Mutating an antibody Fv against the MIT domain of PalB

The target was the MIT domain of the calpain-like protease PalB from Emericella nidulans.

Target sequence: MSRTSSAPSQKSLISRALKAERDVITASSQSQALDAAIDAAEHYMKALALTSSSKDRNVLDAKCKEWLTRAEKIKGSEDWRSVA

Starting antibody Fv: VH: EVQLVQSGAEVKKPGSSVKVSCKASGYTFNVPAIHWVRQAPGQGLEWIGEIKRFWLKINYNQKFKDRATLTVDKSTSTAYMELSSLRSEDTAVYYCARGLLHRFVIDHFHIWGQGTLVTVSS VL: DIQMTQSPSSVSASVGDRVTITCKASQGINYFLAWYQQKPGKSPKLLIYAGGALASGVPSRFSDSGSGTDFTLTISSLQPEDFATYFCQQDRKAPYTFGGGTKVEIK

The two are predicted to dock like this:
């Protein structure tokens, strides 16, 4: 039986990142929001590793920074909903 | 596979400085943060500080703020920790560490270097 | 700074025993506590992420519980390879402080 974890394409990774971004908005707990923000950043970093175009790498790098920053804010905030 | 390889053991005199390197192998420069921790012989673990690579932000444990300097060389994927004005109580094994991206923000120390023994004696 | 108080400092136990190790934070850290194992001469190894998930390859006999300030690591059936020192660490706020460690000795 084949595994479900085949190597994803750049487009697939970006799509997963976008879904994770939406999951932050709909999260019902700090843990869920934090996990989703980390997932977004992770998927963007994996997409970045598959990207050679300088322009596209700059966009993905900025997305990585954005979602790691959001994750840090969610982790550090007592009112995590206001920073998610 | 990610591996952190640290520079070799050092013997230093009081009042001098030491600079420990930590090279990431099998890894791109895109990891979010590198942490430094030390352990004196027979003692517990003490967090020295972190460098958050994407933000170029450095957080120090206040205990070390005046003597420690953390830097990163992107071209070689190498982090450095320099500790100045060494004293005998600085004798310890110094570790670099980082998390894998997944759960990285809540898991700081998934991958550790092998440690660098720094001995400070007259 | 958040102080982490870990107890006991050591425990002597037999293979098959249930071992519990406690860690208390000086202020609330929600669920932001991780557990590490360190064998002599080796770097620490992450056992349990903050939030309670086991790190990859860590056997299911390891678990934790607690939130806020009081946390417990449990080894449900001690094995010979579990001889080590165990540390908790809060990662709620820098400086990310560690407990003093618990040495588990197997008779």
């Amino acid at each position: 039986m084949s595994r479900t974890s085949s190597a994803p394409s750049q487009k697939s990774l970006i799509s997963r990142a976008l879904k994770a971004e939406r999951d932050v908005i709909t999260a019902s707990s700090q843990s869920q929001a934090l996990d989703a923000a980390i997932d977004a950043a992770e998927h963007y970093m994996k997409a970045l590793a598959l990207t050679s175009s300088s322009k596209d790498r700059n966009v993905l790098d900025a997305k990585c920074k954005e979602w790691l920053t959001r994750a840090e804010k969610i982790k550090g905030s007592e009112d995590w909903r206001s920073v998610a | 596979e990610v591996q952190l390889v640290q520079s070799g053991a050092e013997v230093k005199k009081p009042g001098s400085s030491v600079k420990v390197s930590c090279k990431a192998s099998g890894y791109t420069f895109n990891v979010p943060a590198i942490h430094w921790v030390r352990q004196a012989p027979g003692q517990g673990l003490e967090w020295i500080g972190e460098i958050k690579r994407f933000w170029l932000k450095i957080n120090y444990n206040q205990k070390f703020k005046d003597r420690a300097t953390l830097t990163v060389d992107k071209s070689t994927s190498t982090a450095y920790m320099e500790l100045s004005s060494l004293r005998s109580e600085d004798t310890a094994v110094y570790y670099c560490a980082r998390g894998l991206l997944h759960r990285f923000v809540i898991d700081h120390f998934h991958i550790w270097g092998q440690g660098t023994l720094v001995t400070v004696s007259s | 700074d958040i102080q982490m108080t870990q107890s006991p400092s050591s425990v002597s136990a037999s293979v098959g025993d249930r071992v519990t190790i406690t860690c208390k934070a000086s202020q609330g850290i929600n669920y932001f506590l991780a557990w590490y194992q360190q064998k002599p001469g080796k770097s620490p190894k992450l056992l349990i992420y903050a939030g309670g998930a086991l790190a990859s390859g860590v056997p299911s006999r390891f678990s934790d519980s607690g939130s806020g300030t009081d946390f417990t690591l449990t080894i449900s059936s001690l094995q010979p390879e579990d001889f080590a020192t165990y540390f908790c660490q809060q990662d709620r706020k820098a400086p990310y402080t560690f407990g003093g460690g618990t040495k588990v000795e197997i008779k």

The site lay on helices, where the hydrophobic L34, I38, M45 and L68 sat among the acidic D35, D39, E42 and E72 and the basic K65 and K75.

Binder residues carry HC (heavy chain) or LC (light chain), and unprefixed residues belong to the target. Numbering is sequential along each chain, without an antibody numbering scheme. All structures and binding outcomes here were computed, and none was measured. The starting Fv, which could not be placed reliably on the target, served as the first running best.

1. The first design combined HC V31→L + HC F54→Y + HC D107→Y, one mutation in each heavy-chain CDR. The old residues had no assignable contacts. With these mutations, the complex was predicted to fare about as before. The larger side chains produced no dependable pose and were not kept.

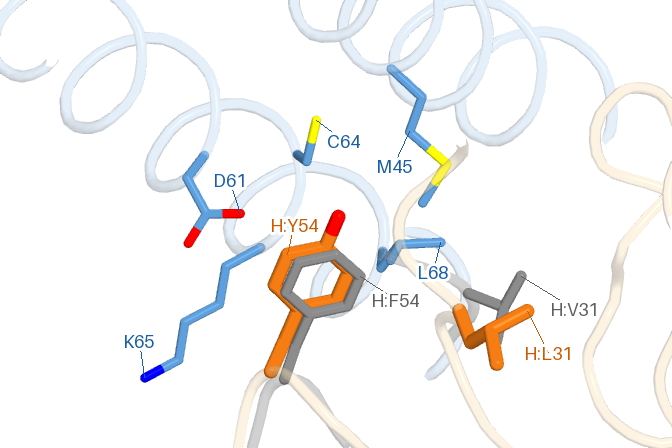
HC F54→Y + HC V31→L near M45, D61 and L68, with old side chains gray, new ones orange and target residues blue. Here and below, any dashes link polar atoms that lie close in one sampled model; the text goes by what most predictions agree on, which may be fewer bonds.

2. HC L101→I moved the branch point of a CDR-H3 side chain whose partners were unknown. As far as predicted binding went, the mutation was neutral. The binder's position remained uncertain, and leucine stayed.

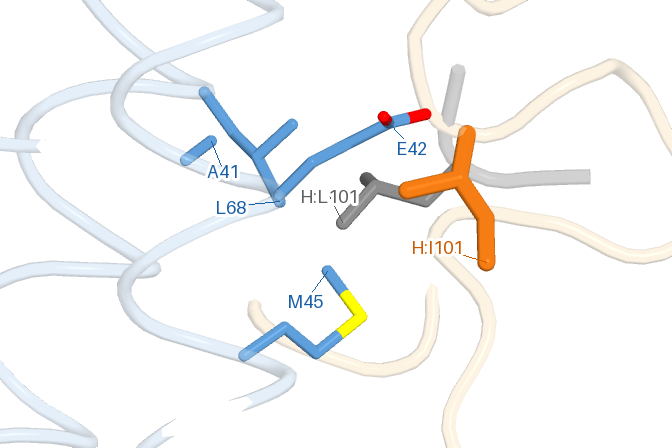
HC L101→I beside A41, E42, M45 and L68.

3. HC R103→W exchanged a positive charge in CDR-H3, also without known contacts, for a bulky aromatic ring. The prediction marked this design as a worse binder, and it was dropped. Losing a cation near an acidic surface may have mattered, but no reliable structure showed this.

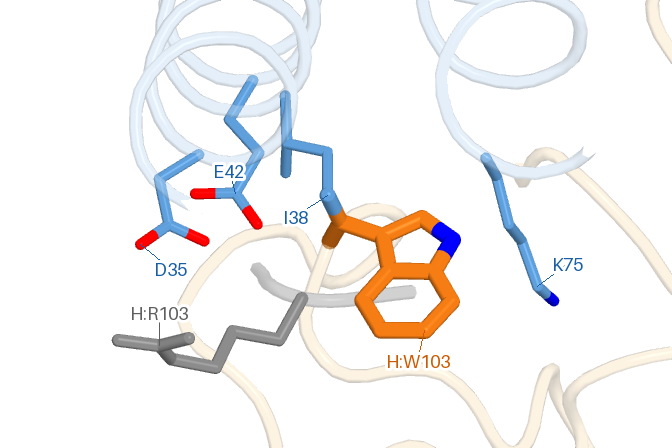
HC R103→W with D35, I38, E42 and K75.

4. The next change was HC W55→I, which shrank a CDR-H2 residue with no established partner. The modelled hold on the target was neither tighter nor looser. The pose was still unresolved, and the starting Fv remained the running best.

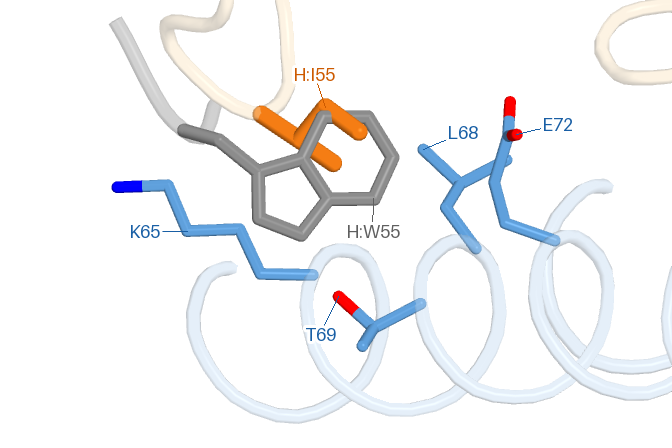
HC W55→I near K65, L68, T69 and E72.

5. HC N30→S + HC F54→Y + HC W55→I altered CDR-H1 and CDR-H2, again without prior contacts for comparison. Owing to these mutations, the predicted complex strengthened, and this design became the running best. A defined pose emerged, with HC Y54 lying against M45, D61, C64, K65 and L68 and hydrogen-bonding to D61. HC I55 touched K65 and L68, while HC S30 had no persistent contact. Neither CDR-H2 mutation had brought a gain in earlier designs, so the benefit may have depended on the combination.

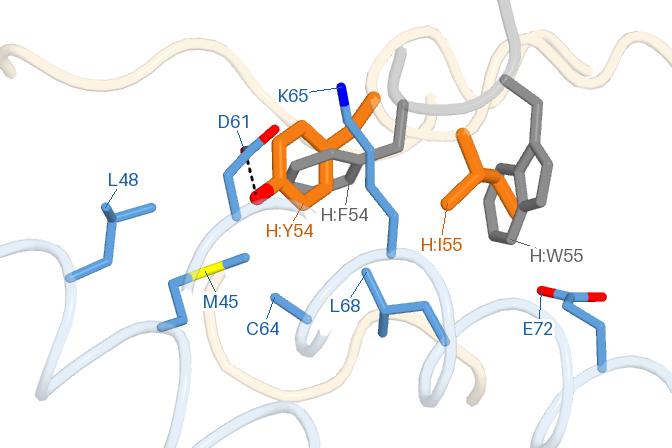
HC F54→Y + HC W55→I among M45, D61, K65 and L68.

6. HC K52→I replaced a CDR-H2 lysine that rested against E72 and formed a salt bridge with it. For predicted binding, the mutation was detrimental, and lysine was retained. The variant had no dependable pose, which suggested that the charge pair helped to position the binder.

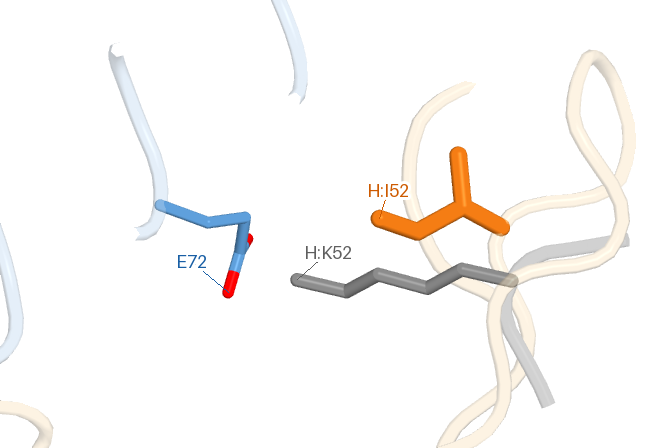
HC K52→I next to E72.

7. LC D91→S changed a CDR-L3 residue joined to K75 by a backbone hydrogen bond. The result was computed to be a better binder and became the running best. That bond survived, while HC H102 gained contact with E42, HC V105 reached E72, and HC I55 traded K65 for E72. The benefit therefore seemed indirect, perhaps because a smaller, neutral residue let the heavy-chain loops settle differently.

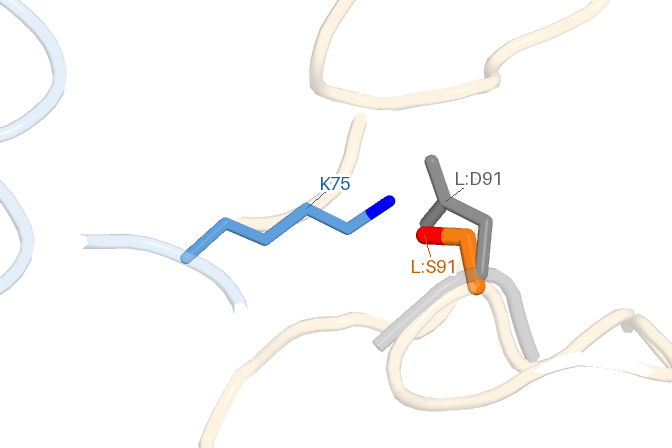
LC D91→S next to K75.

8. HC V31→L + HC L56→D + HC D107→Y + HC H108→Y spanned the heavy-chain CDRs. Of the old residues, only HC D107 steadily engaged the target, through a salt bridge to K75. The predicted hold was looser, and the design was set aside. In a shifted pose, HC Y107 met I38, E72 and K75, and HC L31 met M45 and C64, but packing was lost between HC I55 and E72 and between HC V105 and A71. HC D56 and HC Y108 found no lasting partner. The new contacts apparently did not repay the rearrangement.

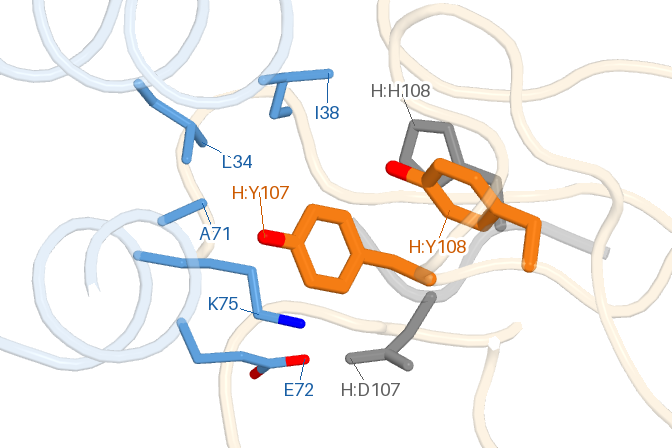
HC D107→Y + HC H108→Y with L34, I38, E72 and K75.

9. In HC V31→L + HC I55→L + HC F104→G, only the isoleucine had been in regular contact, with T69 and E72. The prediction was that these mutations probably weakened the complex, so they were not kept. HC L55 now touched L68, HC L31 touched E42 and M45, and HC G104 made a backbone hydrogen bond to D35. However, HC H102 lost its packing with E42, as did HC V105 with A71 and E72, which may have outweighed those gains.

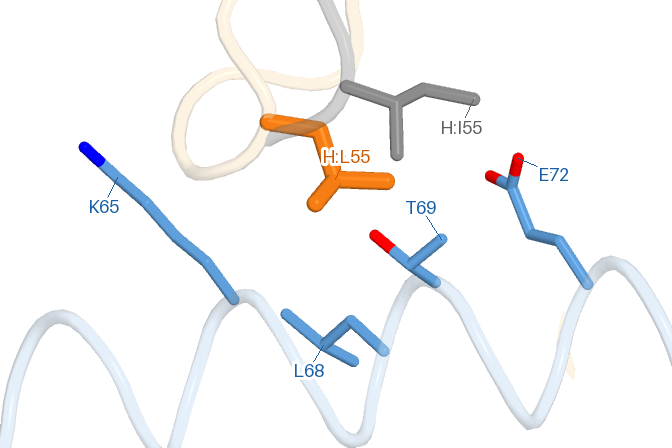
HC I55→L beside K65, L68, T69 and E72.

10. HC V31→L + HC A33→S + HC V105→G + HC D107→Y changed two CDR-H1 residues without stable contacts and two engaged ones in CDR-H3. HC V105 had lain against A71, E72 and K75, with a backbone hydrogen bond to K75, the salt-bridge partner of HC D107. As far as modelled binding went, the set was severely detrimental and was discarded. No reliable pose remained. Glycine may have removed packing and loosened the loop, although its effect was not isolated.

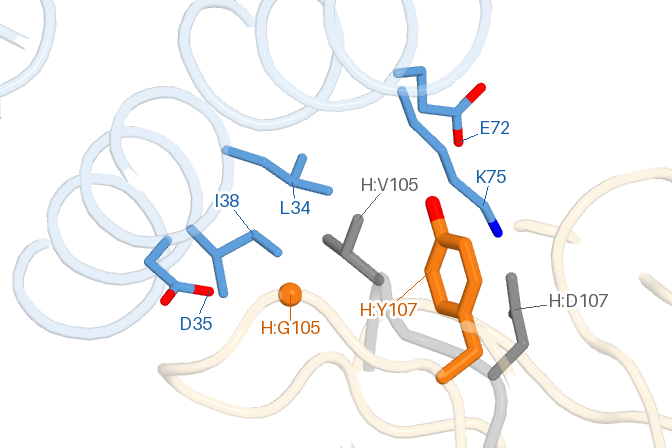
HC V105→G + HC D107→Y near I38, E72 and K75, with the old binder superposed on the new pose.

11. HC V31→L + HC F104→G + HC D107→Y + LC N30→D involved two contacting residues: HC D107, paired with K75, and LC N30 in CDR-L1, hydrogen-bonded to Q30. This design was predicted to be a better binder and became the running best. HC Y107 nestled against L34, I38 and K75, and HC L31 against L68, while HC G104 only grazed D35 and LC D30 only grazed Q30. HC H102 gained a hydrogen bond to E42 and HC R103 packed against D35, although HC I55 and HC V105 lost contacts. Covering the hydrophobic patch plausibly repaid the lost salt bridge. Yet all three heavy-chain mutations had appeared in rejected designs, so their value seemed to depend on context.

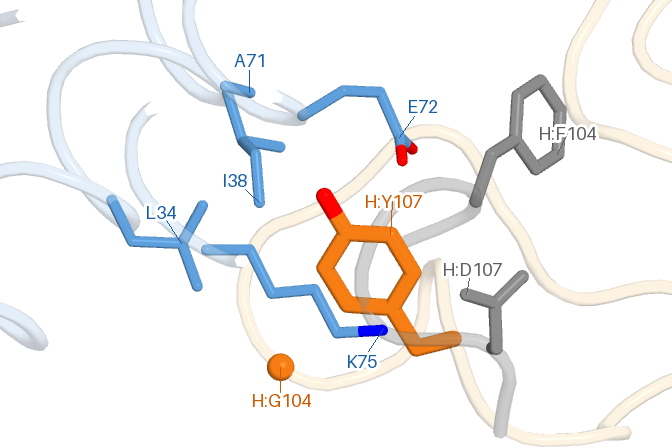
HC D107→Y + HC F104→G with L34, I38 and K75.

12. The next change was HC K52→I + HC I55→K + LC Y31→N. The old residues had, respectively, formed a salt bridge with E72, brushed T69 and leaned on S31. The expected hold was far looser, and the running best stood. The binder could no longer be placed with confidence, so a lysine at HC position 55 apparently could not substitute for HC K52.

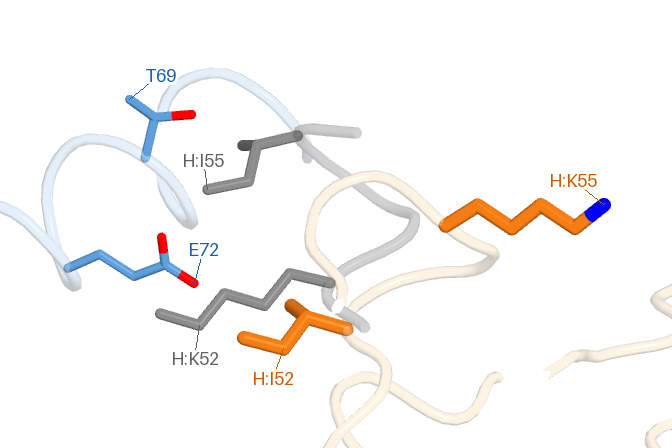
HC K52→I + HC I55→K beside T69 and E72.

13. HC H102→F + LC Y31→N + LC G51→A + LC K93→R altered CDR-H3 and every light-chain CDR. HC H102 had packed against and hydrogen-bonded to E42, LC Y31 had touched S31, and the others lacked steady partners. With these mutations, the modelled complex held about as before, and they were not adopted. HC F102 kept the packing without the hydrogen bond, and LC N31 left S31. New contacts of HC L101 with L68 and HC R103 with D39 may have compensated.

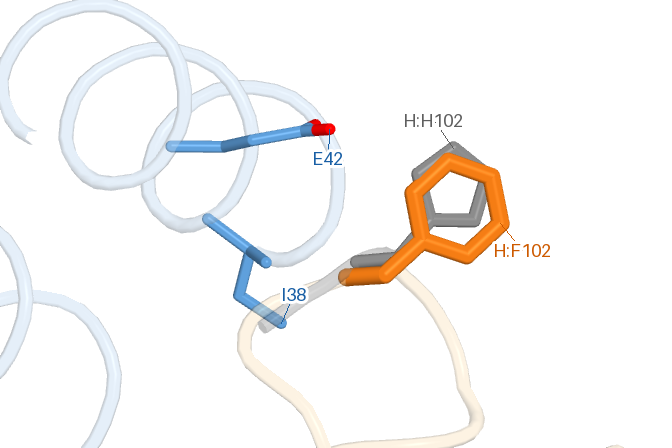
HC H102→F near I38 and E42.

14. HC K52→I + LC Y31→N + LC F32→H + LC S91→D replaced the salt-bridge partner of E72, the tyrosine on S31, a ring against L34 and K75, and the serine backbone-bonded to K75. For predicted binding, the set was strongly detrimental and was rejected. The pose moved: LC H32 hydrogen-bonded to S31, LC N31 and LC D91 had no steady contact, and HC L101 left E42 and M45. HC I52 still touched E72 but could not balance its charge, and the acidic HC E50 now lay close by. Repulsion there probably contributed.

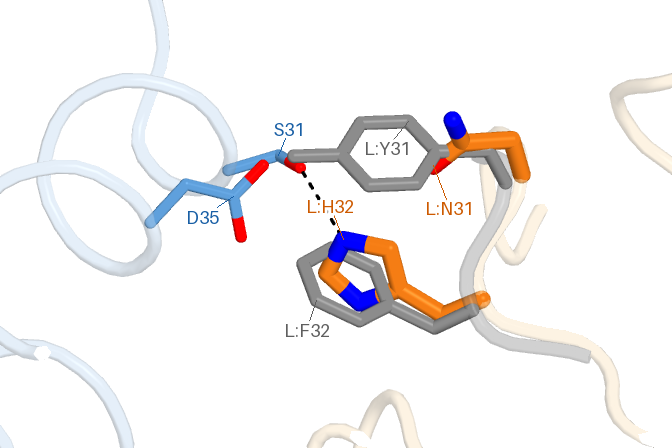
LC F32→H + LC Y31→N near S31 and D35, with the old binder superposed on the new pose.

15. HC Y107→H placed a smaller, more polar ring where tyrosine had covered L34, I38 and K75. Owing to this mutation, the predicted complex weakened greatly, and tyrosine stayed. Histidine hydrogen-bonded to E72 and K75 but abandoned L34 and I38, while HC H102 lost E42 and HC R103 lost its packing with D35. Polar bonds seemed a poor replacement for hydrophobic coverage here.

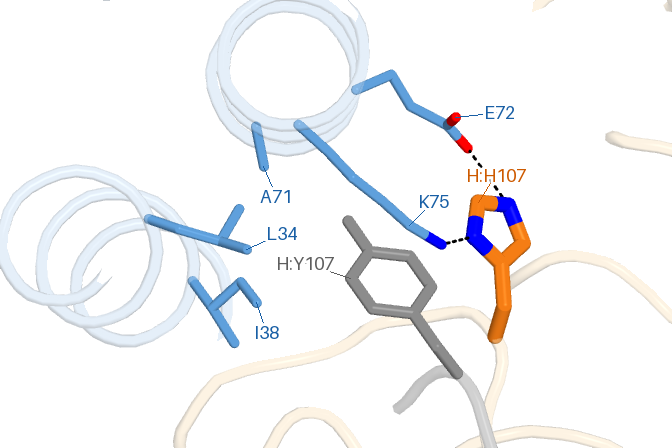
HC Y107→H with L34, I38, E72 and K75.

Design 11 was the best overall, carrying HC N30→S + HC V31→L + HC F54→Y + HC W55→I + HC F104→G + HC D107→Y + LC N30→D + LC D91→S. It was predicted to bind far better than the starting Fv, with moderate confidence in its interface.

Final sequence: VH: EVQLVQSGAEVKKPGSSVKVSCKASGYTFSLPAIHWVRQAPGQGLEWIGEIKRYILKINYNQKFKDRATLTVDKSTSTAYMELSSLRSEDTAVYYCARGLLHRGVIYHFHIWGQGTLVTVSS VL: DIQMTQSPSSVSASVGDRVTITCKASQGIDYFLAWYQQKPGKSPKLLIYAGGALASGVPSRFSDSGSGTDFTLTISSLQPEDFATYFCQQSRKAPYTFGGGTKVEIK

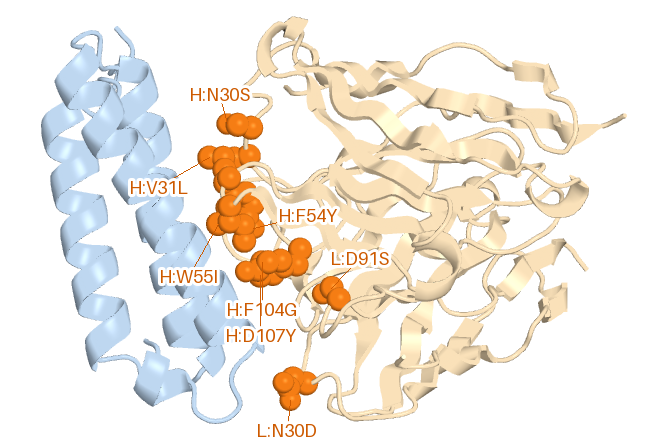
The whole final complex, with the target pale blue, the binder pale orange and side chains that differ from the start as orange spheres.

Against this target, the predictions favored hydrophobic coverage bordered by complementary charges. Aromatic rings at HC Y107 and LC F32 covered L34 and K75, and HC I106 joined HC Y107 on I38. HC Y27 and HC L101 covered M45, while HC L31 and HC Y54 covered L68. Among the acidic residues, E72 took a cation at HC K52 and a hydrogen bond from HC Y54, and D35 and D39 took a cation at HC R103. LC S91 and LC R92 held K75 through hydrogen bonds involving backbone, with serine preferred over aspartate at the former. HC H102 on E42 and LC Y31 on S31 appeared more tolerant of change.

The predictions disfavored hydrophobic replacements for HC K52 or HC R103, histidine in place of HC Y107 and, less certainly, glycine in place of HC V105. Designs that shifted the established pose also fared worse, despite the new contacts they made.